# Design review: a minibinder against flagellar protein FlbT

The starting design is a 76-residue minibinder that lays two helices across a helical face of the bacterial flagellar protein FlbT.

Target sequence: MALKVELKPNERIIIGQVVIRNDEQRTRFFIEGEAPILREKDILTAASADTPAKKIYLAIQLMYLAQDPTHEHETYFALVRDFMKAAPSSLPHMTEINNRILSGDLYKALKAAKQLIAYEAELIENATRV

Starting design: GEEEMIRRFVKQNQDFLEEFFKDIVEYMKEYPDEISPEELELFYNFMTLNAPFLIELNPDMKEVYEEFLELYEELR

Structure prediction before any mutation:
């Protein structure tokens, strides 16, 4: 099945092992075949992963792009352990992410990690409320 | 297949998974009234998927898994 994609001017997309950066015009195309795909809004970089939950997301992003759940797994588990020590209430979030990784559904693991980022933002907001 | 991936995952991450199993059990003991049915089922799916392989590597984890099952039946 083909995936229709429309890129804004200068928008980036990762397809498989490559980054495509659109030029100054809007572009439309179809992707046929199977490869990991990440739109610019879903791509984190090492520089933009500036919170523990975002670092967890980045580790899963690397697993997804590599199509290998063992890629970066030591880094991932160390981050998860540190997060849970600081916020034990995150355990259900970590369980969901781990279930998705184990089932090989790395895109859904990444979506679950996005929910962890939102949860982290709630925790930070509540802790800084004065 | 899927079983081989799970077995490799569990073997490579044995220490983490042993602690995570214990963390789930302690969470259920400490926050029994705060666990939604959806979260409880999430724990069940995770534990039942990994437990056979983890117990194979460390039989002592059978007691942790059995405690989980008792808590699951109490809370579900």
């Amino acid at each position: 099945m083909a995936l229709k994609v429309e890129l804004k001017p200068n928008e980036r997309i990762i397809i498989g092992q490559v980054v495509i950066r659109n030029d100054e015009q809007r572009t439309r195309f179809f992707i046929e075949g199977e490869a990991p795909i990440l739109r610019e809004k879903d791509i984190l970089t090492a520089a933009s992963a500036d919170t523990p939950a975002k670092k967890i997301y980045l580790a899963i992003q690397l697993m997804y792009l590599a199509q290998d759940p063992t890629h970066e797994h030591e880094t991932y588990f160390a981050l998860v352990r540190d997060f849970m020590k600081a916020a034990p209430s995150s355990l259900p979030h970590m369980t969901e992410i781990n279930n998705r990784i184990l089932s090989g559904d790395l895109y859904k693991a990444l979506k679950a990690a996005k929910q962890l980022i939102a949860y982290e933002a709630e925790l930070i907001e509540n802790a800084t409320r004065v | 297949g899927e079983e081989e991936m799970i077995r490799r995952f569990v073997k490579q991450n044995q220490d983490f998974l042993e602690e995570f199993f214990k963390d789930i059990v302690e969470y259920m003991k400490e926050y029994p009234d705060e666990i939604s049915p959806e979260e409880l089922e999430l724990f069940y799916n995770f534990m039942t998927l990994n437990a056979p392989f983890l117990i194979e590597l460390n039989p002592d984890m059978k007691e942790v898994y059995e405690e989980f099952l008792e808590l699951y039946e109490e809370l579900r």

On binder helix 1, Phe9, Asn13 and Phe16 gather around the target's Phe77, while Phe20, Ile24 and Tyr27 meet the target's Leu91. Helix 2 sets Glu39, Leu42, Phe43, Phe46 and Leu49 along the target's surface from Pro92 to Leu102.

All structures and outcomes here are computed predictions, not measurements. Each mutant is compared with the working design, the best so far, which is initially the starting design.

## Around the target's Leu102 and Leu91

I6L ranks about level with the working design. Either isomer at this helix 1 position only grazes the target's Leu102, and Ile6 stays.

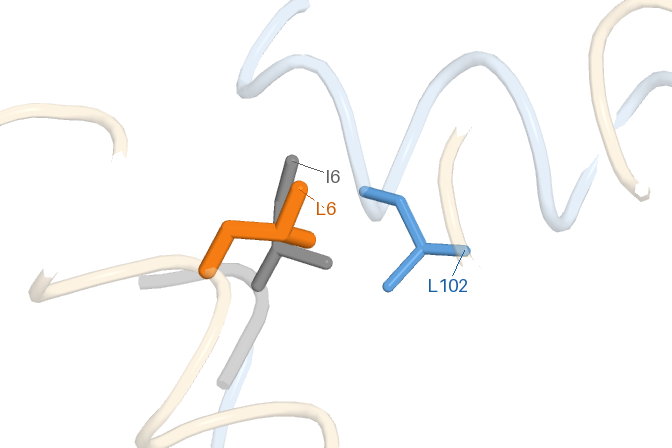
I6L beside the target's Leu102, with the old side chain gray, the new one orange and target residues blue. These views use one predicted model apiece and draw its polar contacts as dashes; the text counts only contacts that most of the models share.

F46Q, on helix 2, has a large negative predicted effect. The phenyl ring lies against the target's Thr95, Asn98, Asn99 and Leu102, and with glutamine the binder cannot be placed reliably. Although much of this patch is polar, it seems to need a broad nonpolar cover.

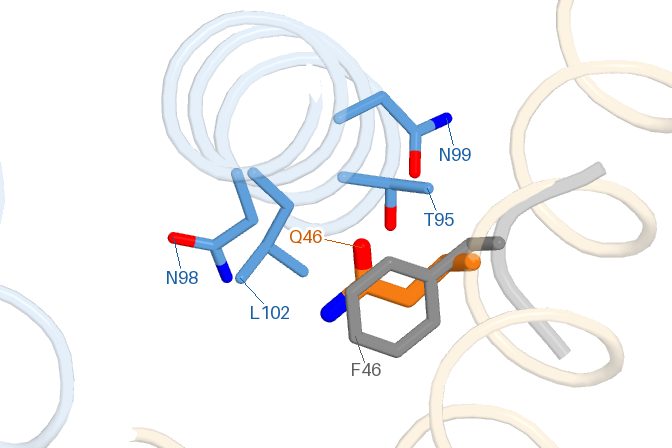
F46Q with the target's Thr95, Asn98, Asn99 and Leu102.

Y27S ranks far lower. Tyrosine reaches from helix 1 to the target's Leu91 and Pro92, whereas the serine mutant has no dependable modelled position. Serine is probably too short and polar to cover this hydrophobic pair.

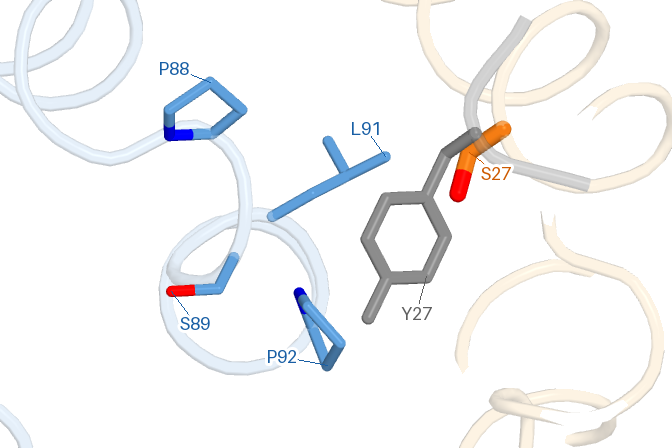
Y27S near the target's Pro88, Ser89, Leu91 and Pro92.

For Y27V, the predicted effect is negative. Valine still meets the target's Leu91 but misses Pro92, and the binder's Leu42 loses the target's Thr95. Aromatic rings often stack well on proline, which may be tyrosine's advantage.

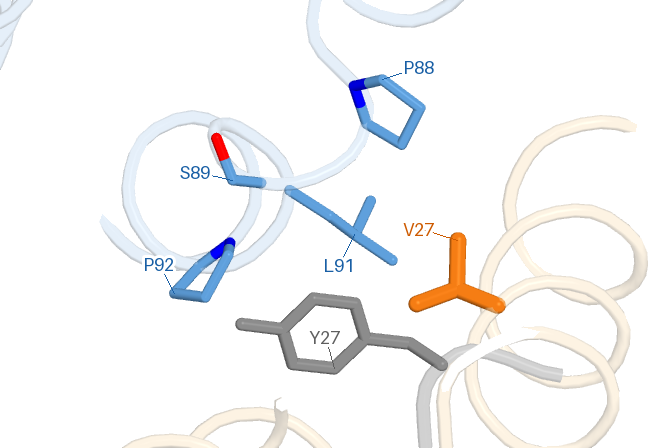
Y27V near the target's Pro88, Ser89, Leu91 and Pro92.

The I24E mutant ranks far lower. Isoleucine on helix 1 rests on the target's Leu91, and glutamate leaves the modelled complex uncertain. A likely cause is the cost of pressing a charge against a nonpolar surface.

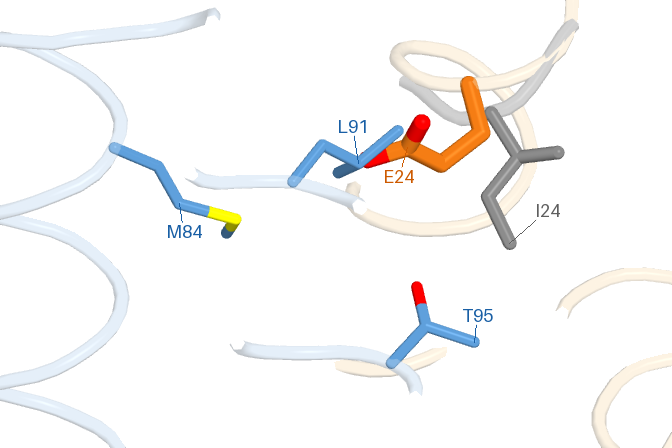
I24E laid onto the earlier design's pose, with the target's Met84, Leu91 and Thr95.

N50M, on helix 2, leaves the ranking essentially unchanged. Methionine settles against the target's Leu102, which asparagine only brushes, but the added contact brings no evident benefit. The starting design remains the working design.

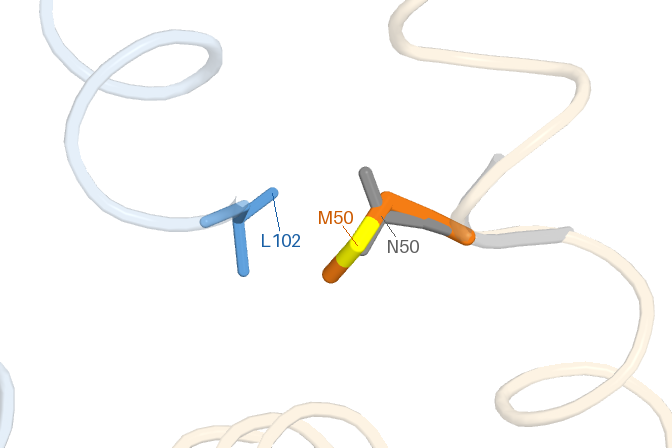
N50M beside the target's Leu102.

## The target's Phe77 and Asn99 patches

F16R has a large positive predicted effect. Phenylalanine on helix 1 contacts the target's Phe77 and Val80; arginine keeps Phe77 and trades Val80 for Glu74. The binder's Phe9 also gains the target's His73 and Ile101, while the binder's Leu42 loses Thr95 on the target. The site may prefer a side chain that can lean on the ring while ending in a polar group. Arg16 enters the working design.

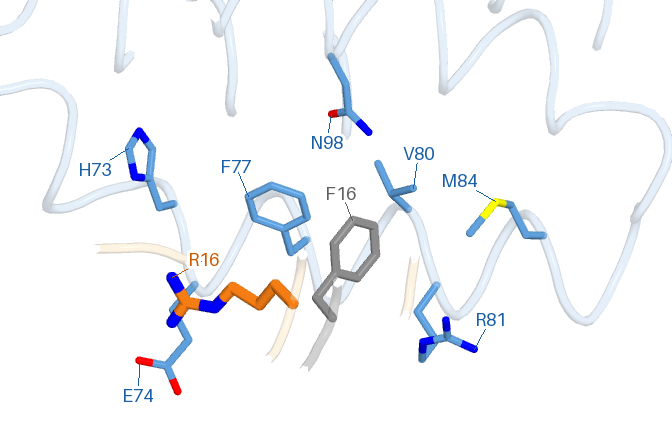
F16R among target residues including Glu74, Phe77, Val80 and Arg81.

F46T ranks far lower than this new working design. Threonine retains the target's Thr95 and Asn99 and adds a hydrogen bond to Asn99, but loses Asn98. The binder's Leu42 gains the target's Pro92 and Thr95. As with glutamine, a polar group apparently cannot replace the ring's broad surface.

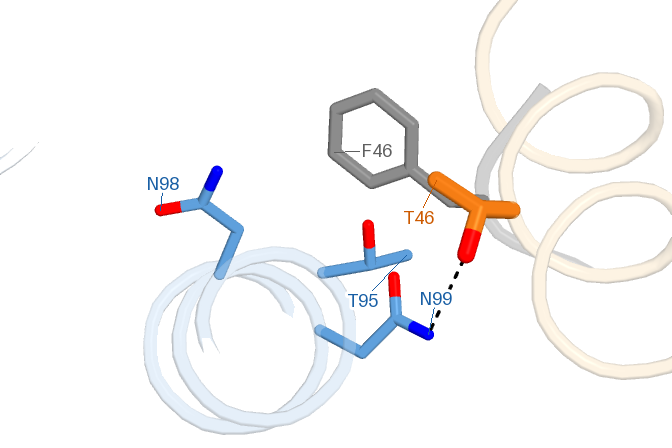
F46T with the target's Thr95, Asn98 and Asn99.

The predicted effect of R16I is strongly negative. Isoleucine touches the target's Phe77 but not Glu74, and the binder's Ile6 and Phe9 lose contacts too, the former with the target's Leu102 and the latter with its His73 and Ile101. Together with phenylalanine, this suggests that a wholly hydrophobic residue suits position 16 poorly.

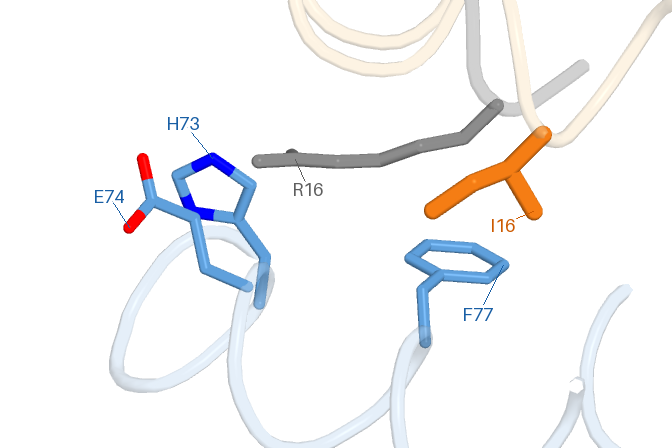
R16I with the target's His73, Glu74 and Phe77.

R16D ranks about the same, so Arg16 stays. Aspartate keeps the target's Phe77 and gives up Glu74, with some contacts shifting at the binder's Phe9 and Phe46. Since the charge can be reversed, polarity seems to matter more than attraction to the target's Glu74.

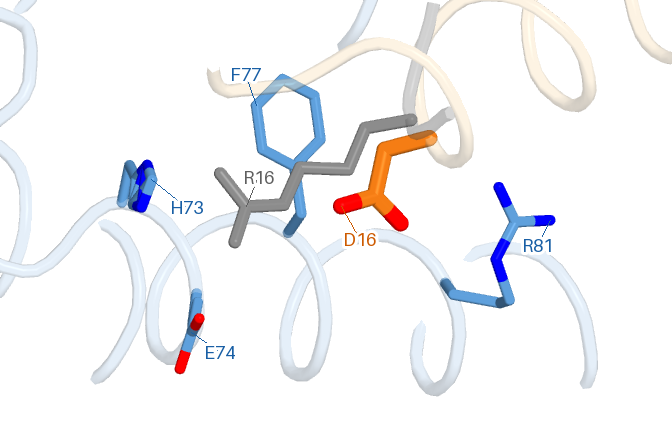
R16D with the target's His73, Glu74, Phe77 and Arg81.

With N13F, the design ranks far lower. Asparagine on helix 1 hydrogen-bonds to the target's His73 and lies against both His73 and Phe77. The mutant docks differently, its new ring meeting the target's Tyr76, Phe77, Asn98, Ile101 and Leu102. The small side chain and its hydrogen bond may help set the original orientation.

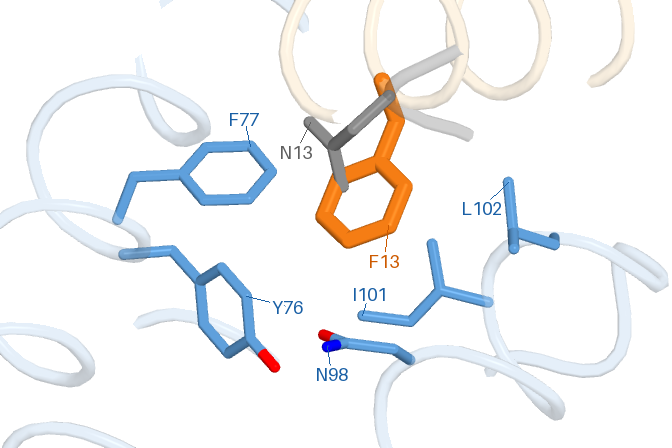
N13F, with the old binder laid onto the new pose, among the target's Tyr76, Phe77, Asn98, Ile101 and Leu102.

## The edges of the interface

N50A ranks higher and joins Arg16 in the working design. Alanine, like asparagine, hardly reaches the target's Leu102, but the binder's Phe46 regains that leucine and the binder's Leu17 picks up the target's Phe77. Since methionine is neutral, albeit in the starting design, small size may be what helps, letting neighbours settle.

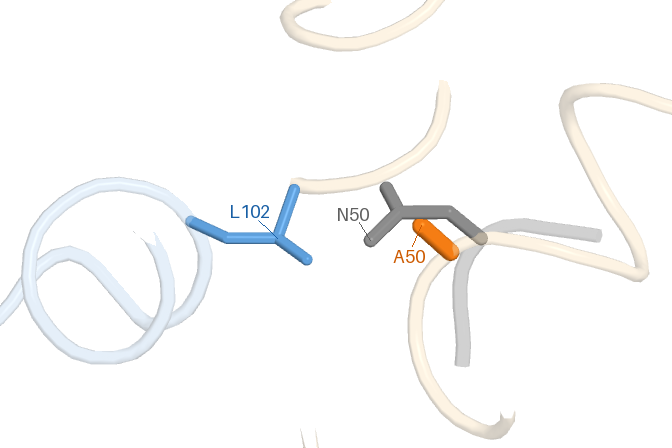
N50A beside the target's Leu102.

I6L, now made in this working design, has a neutral predicted effect. Both side chains rest on the target's Leu102. The binder's Phe20 and Phe46 lose the target's Asn98 and Asn99 respectively, without apparent cost, and Ile6 is retained.

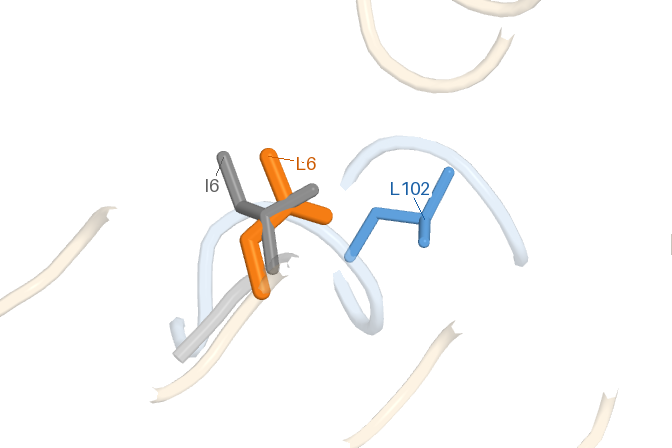
I6L beside the target's Leu102.

Y27T ranks lower. Like valine, threonine keeps the target's Leu91 and falls short of Pro92, again suggesting that the ring's reach matters. The binder's Phe20 also loses the target's Asn98. New contacts at the other end of helix 1 do not compensate: the binder's Met5 and Phe9 meet the target's Pro69, and the binder's Arg8 forms a salt bridge with the target's Asp68.

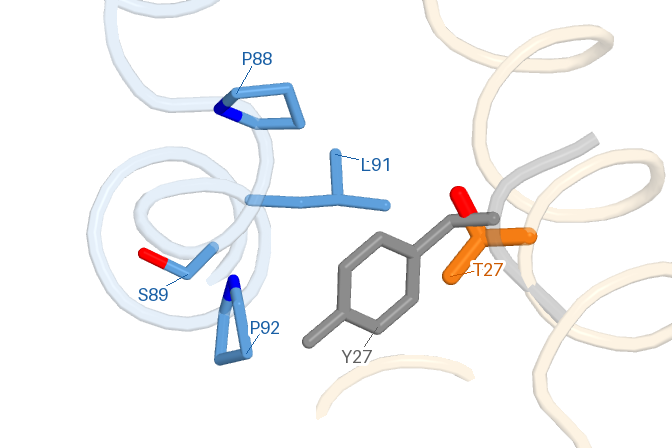
Y27T near the target's Pro88, Ser89, Leu91 and Pro92.

Q12N makes little difference to the ranking and is not kept. Glutamine on helix 1 skims the target's Thr70 and His73, and the shorter amide skims only Thr70, so there seems little to lose.

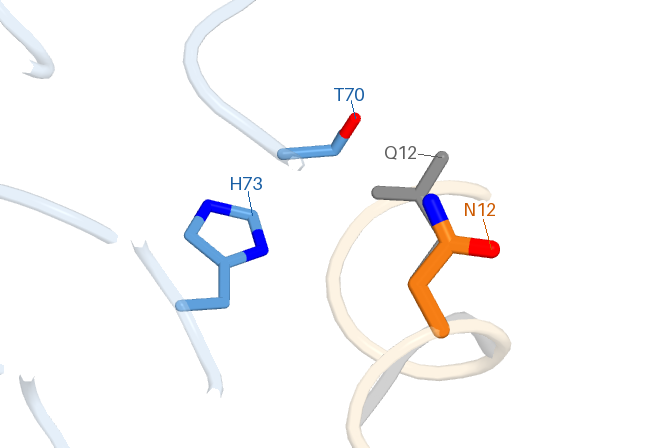
Q12N with the target's Thr70 and His73.

The predicted effect of I6V is neutral, and Ile6 stays. Valine is one carbon smaller yet still contacts the target's Leu102, so the exact aliphatic shape appears unimportant.

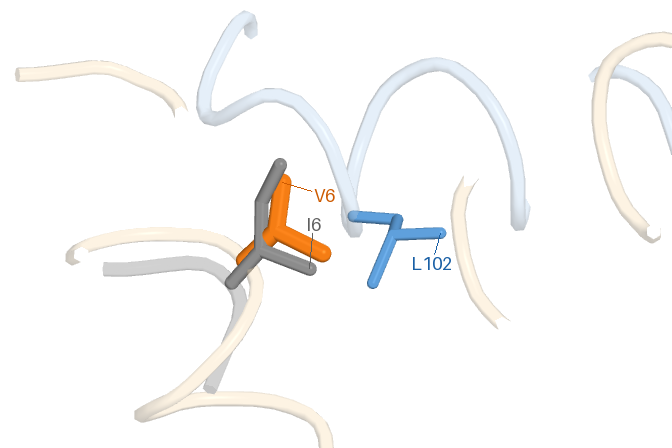
I6V beside the target's Leu102.

## The middle of binder helix 1

R16Q ranks on a par with the working design and is not adopted. Glutamine holds the target's Phe77 without reaching Glu74, suggesting that an uncharged polar group is enough.

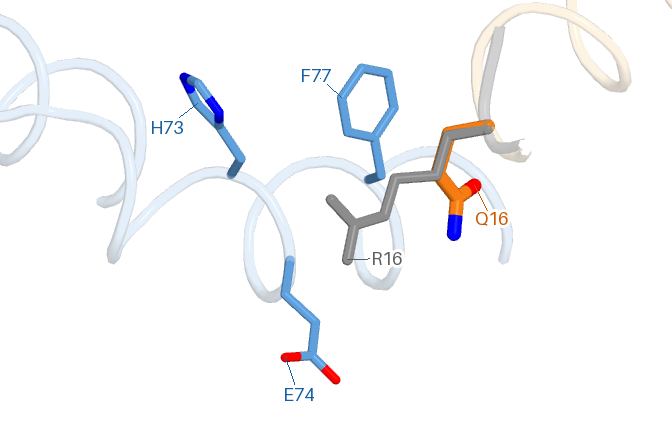
R16Q with the target's His73, Glu74 and Phe77.

For R16E, the predicted effect is negligible, and Arg16 remains. Glutamate keeps the target's Phe77, leaves Glu74 and forms a salt bridge with Arg81. The binder's Glu19 loses its own bridge to that arginine, so one pairing may simply replace another.

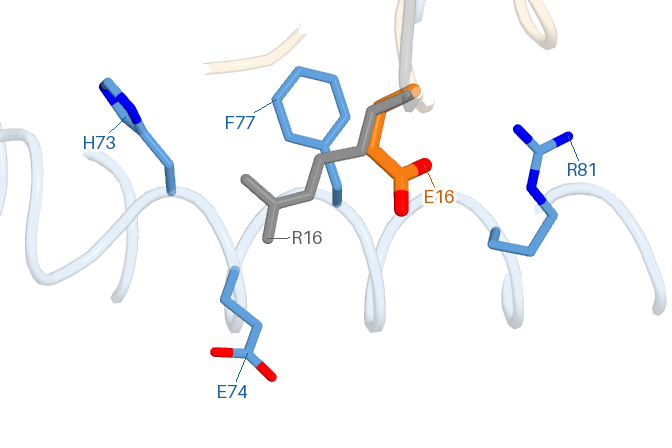
R16E with the target's His73, Glu74, Phe77 and Arg81.

F20N ranks far lower. Phenylalanine sits among the target's Met84, Leu91, Met94, Thr95 and Asn98, and with asparagine no trustworthy arrangement emerges. A small amide probably leaves this largely hydrophobic site unfilled.

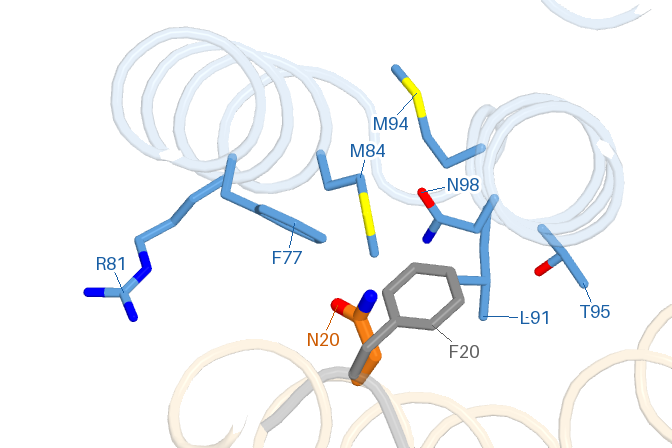
F20N among target residues including Met84, Leu91, Met94, Thr95 and Asn98.

## The interface as a whole

The best design of the series is F16R/N50A. It ranks far higher than the start, and its interface is predicted with confidence.

Final design: GEEEMIRRFVKQNQDRLEEFFKDIVEYMKEYPDEISPEELELFYNFMTLAAPFLIELNPDMKEVYEEFLELYEELR

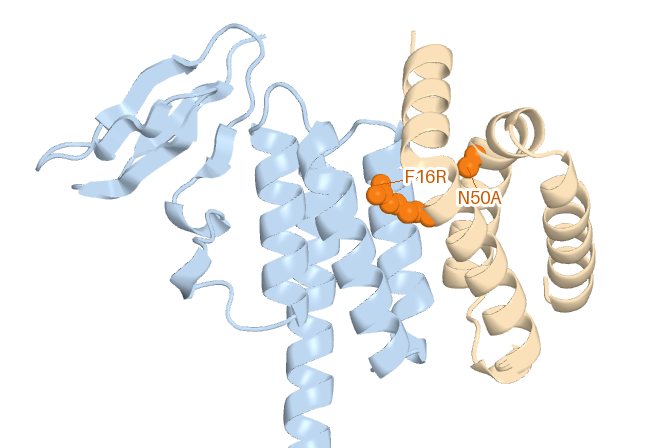
The final complex, with the target pale blue, the binder pale orange and the F16R/N50A side chains as orange spheres.

Against FlbT, the predictions favor three aromatic anchors on the binder: Phe20 amid the target's Met84, Leu91 and Met94, Tyr27 across its Leu91 and Pro92, and Phe46 between its Thr95 and Leu102. They also favor the binder's Asn13, hydrogen-bonded to the target's His73, and isoleucine over glutamate at binder position 24. The binder's Phe9 and Phe43 add further packing, and its Glu19 and Asp23 form salt bridges with the target's Arg81, though no mutant tests these.

At binder position 16, the predictions favor a polar side chain of either charge or none, and at position 50, alanine. Position 6 accepts isoleucine, leucine or valine, and position 12 either amide. The changes to avoid, on this computed evidence, are smaller or polar replacements for the aromatic anchors, a bulky ring at 13, an acidic residue at 24 and a purely hydrophobic one at 16.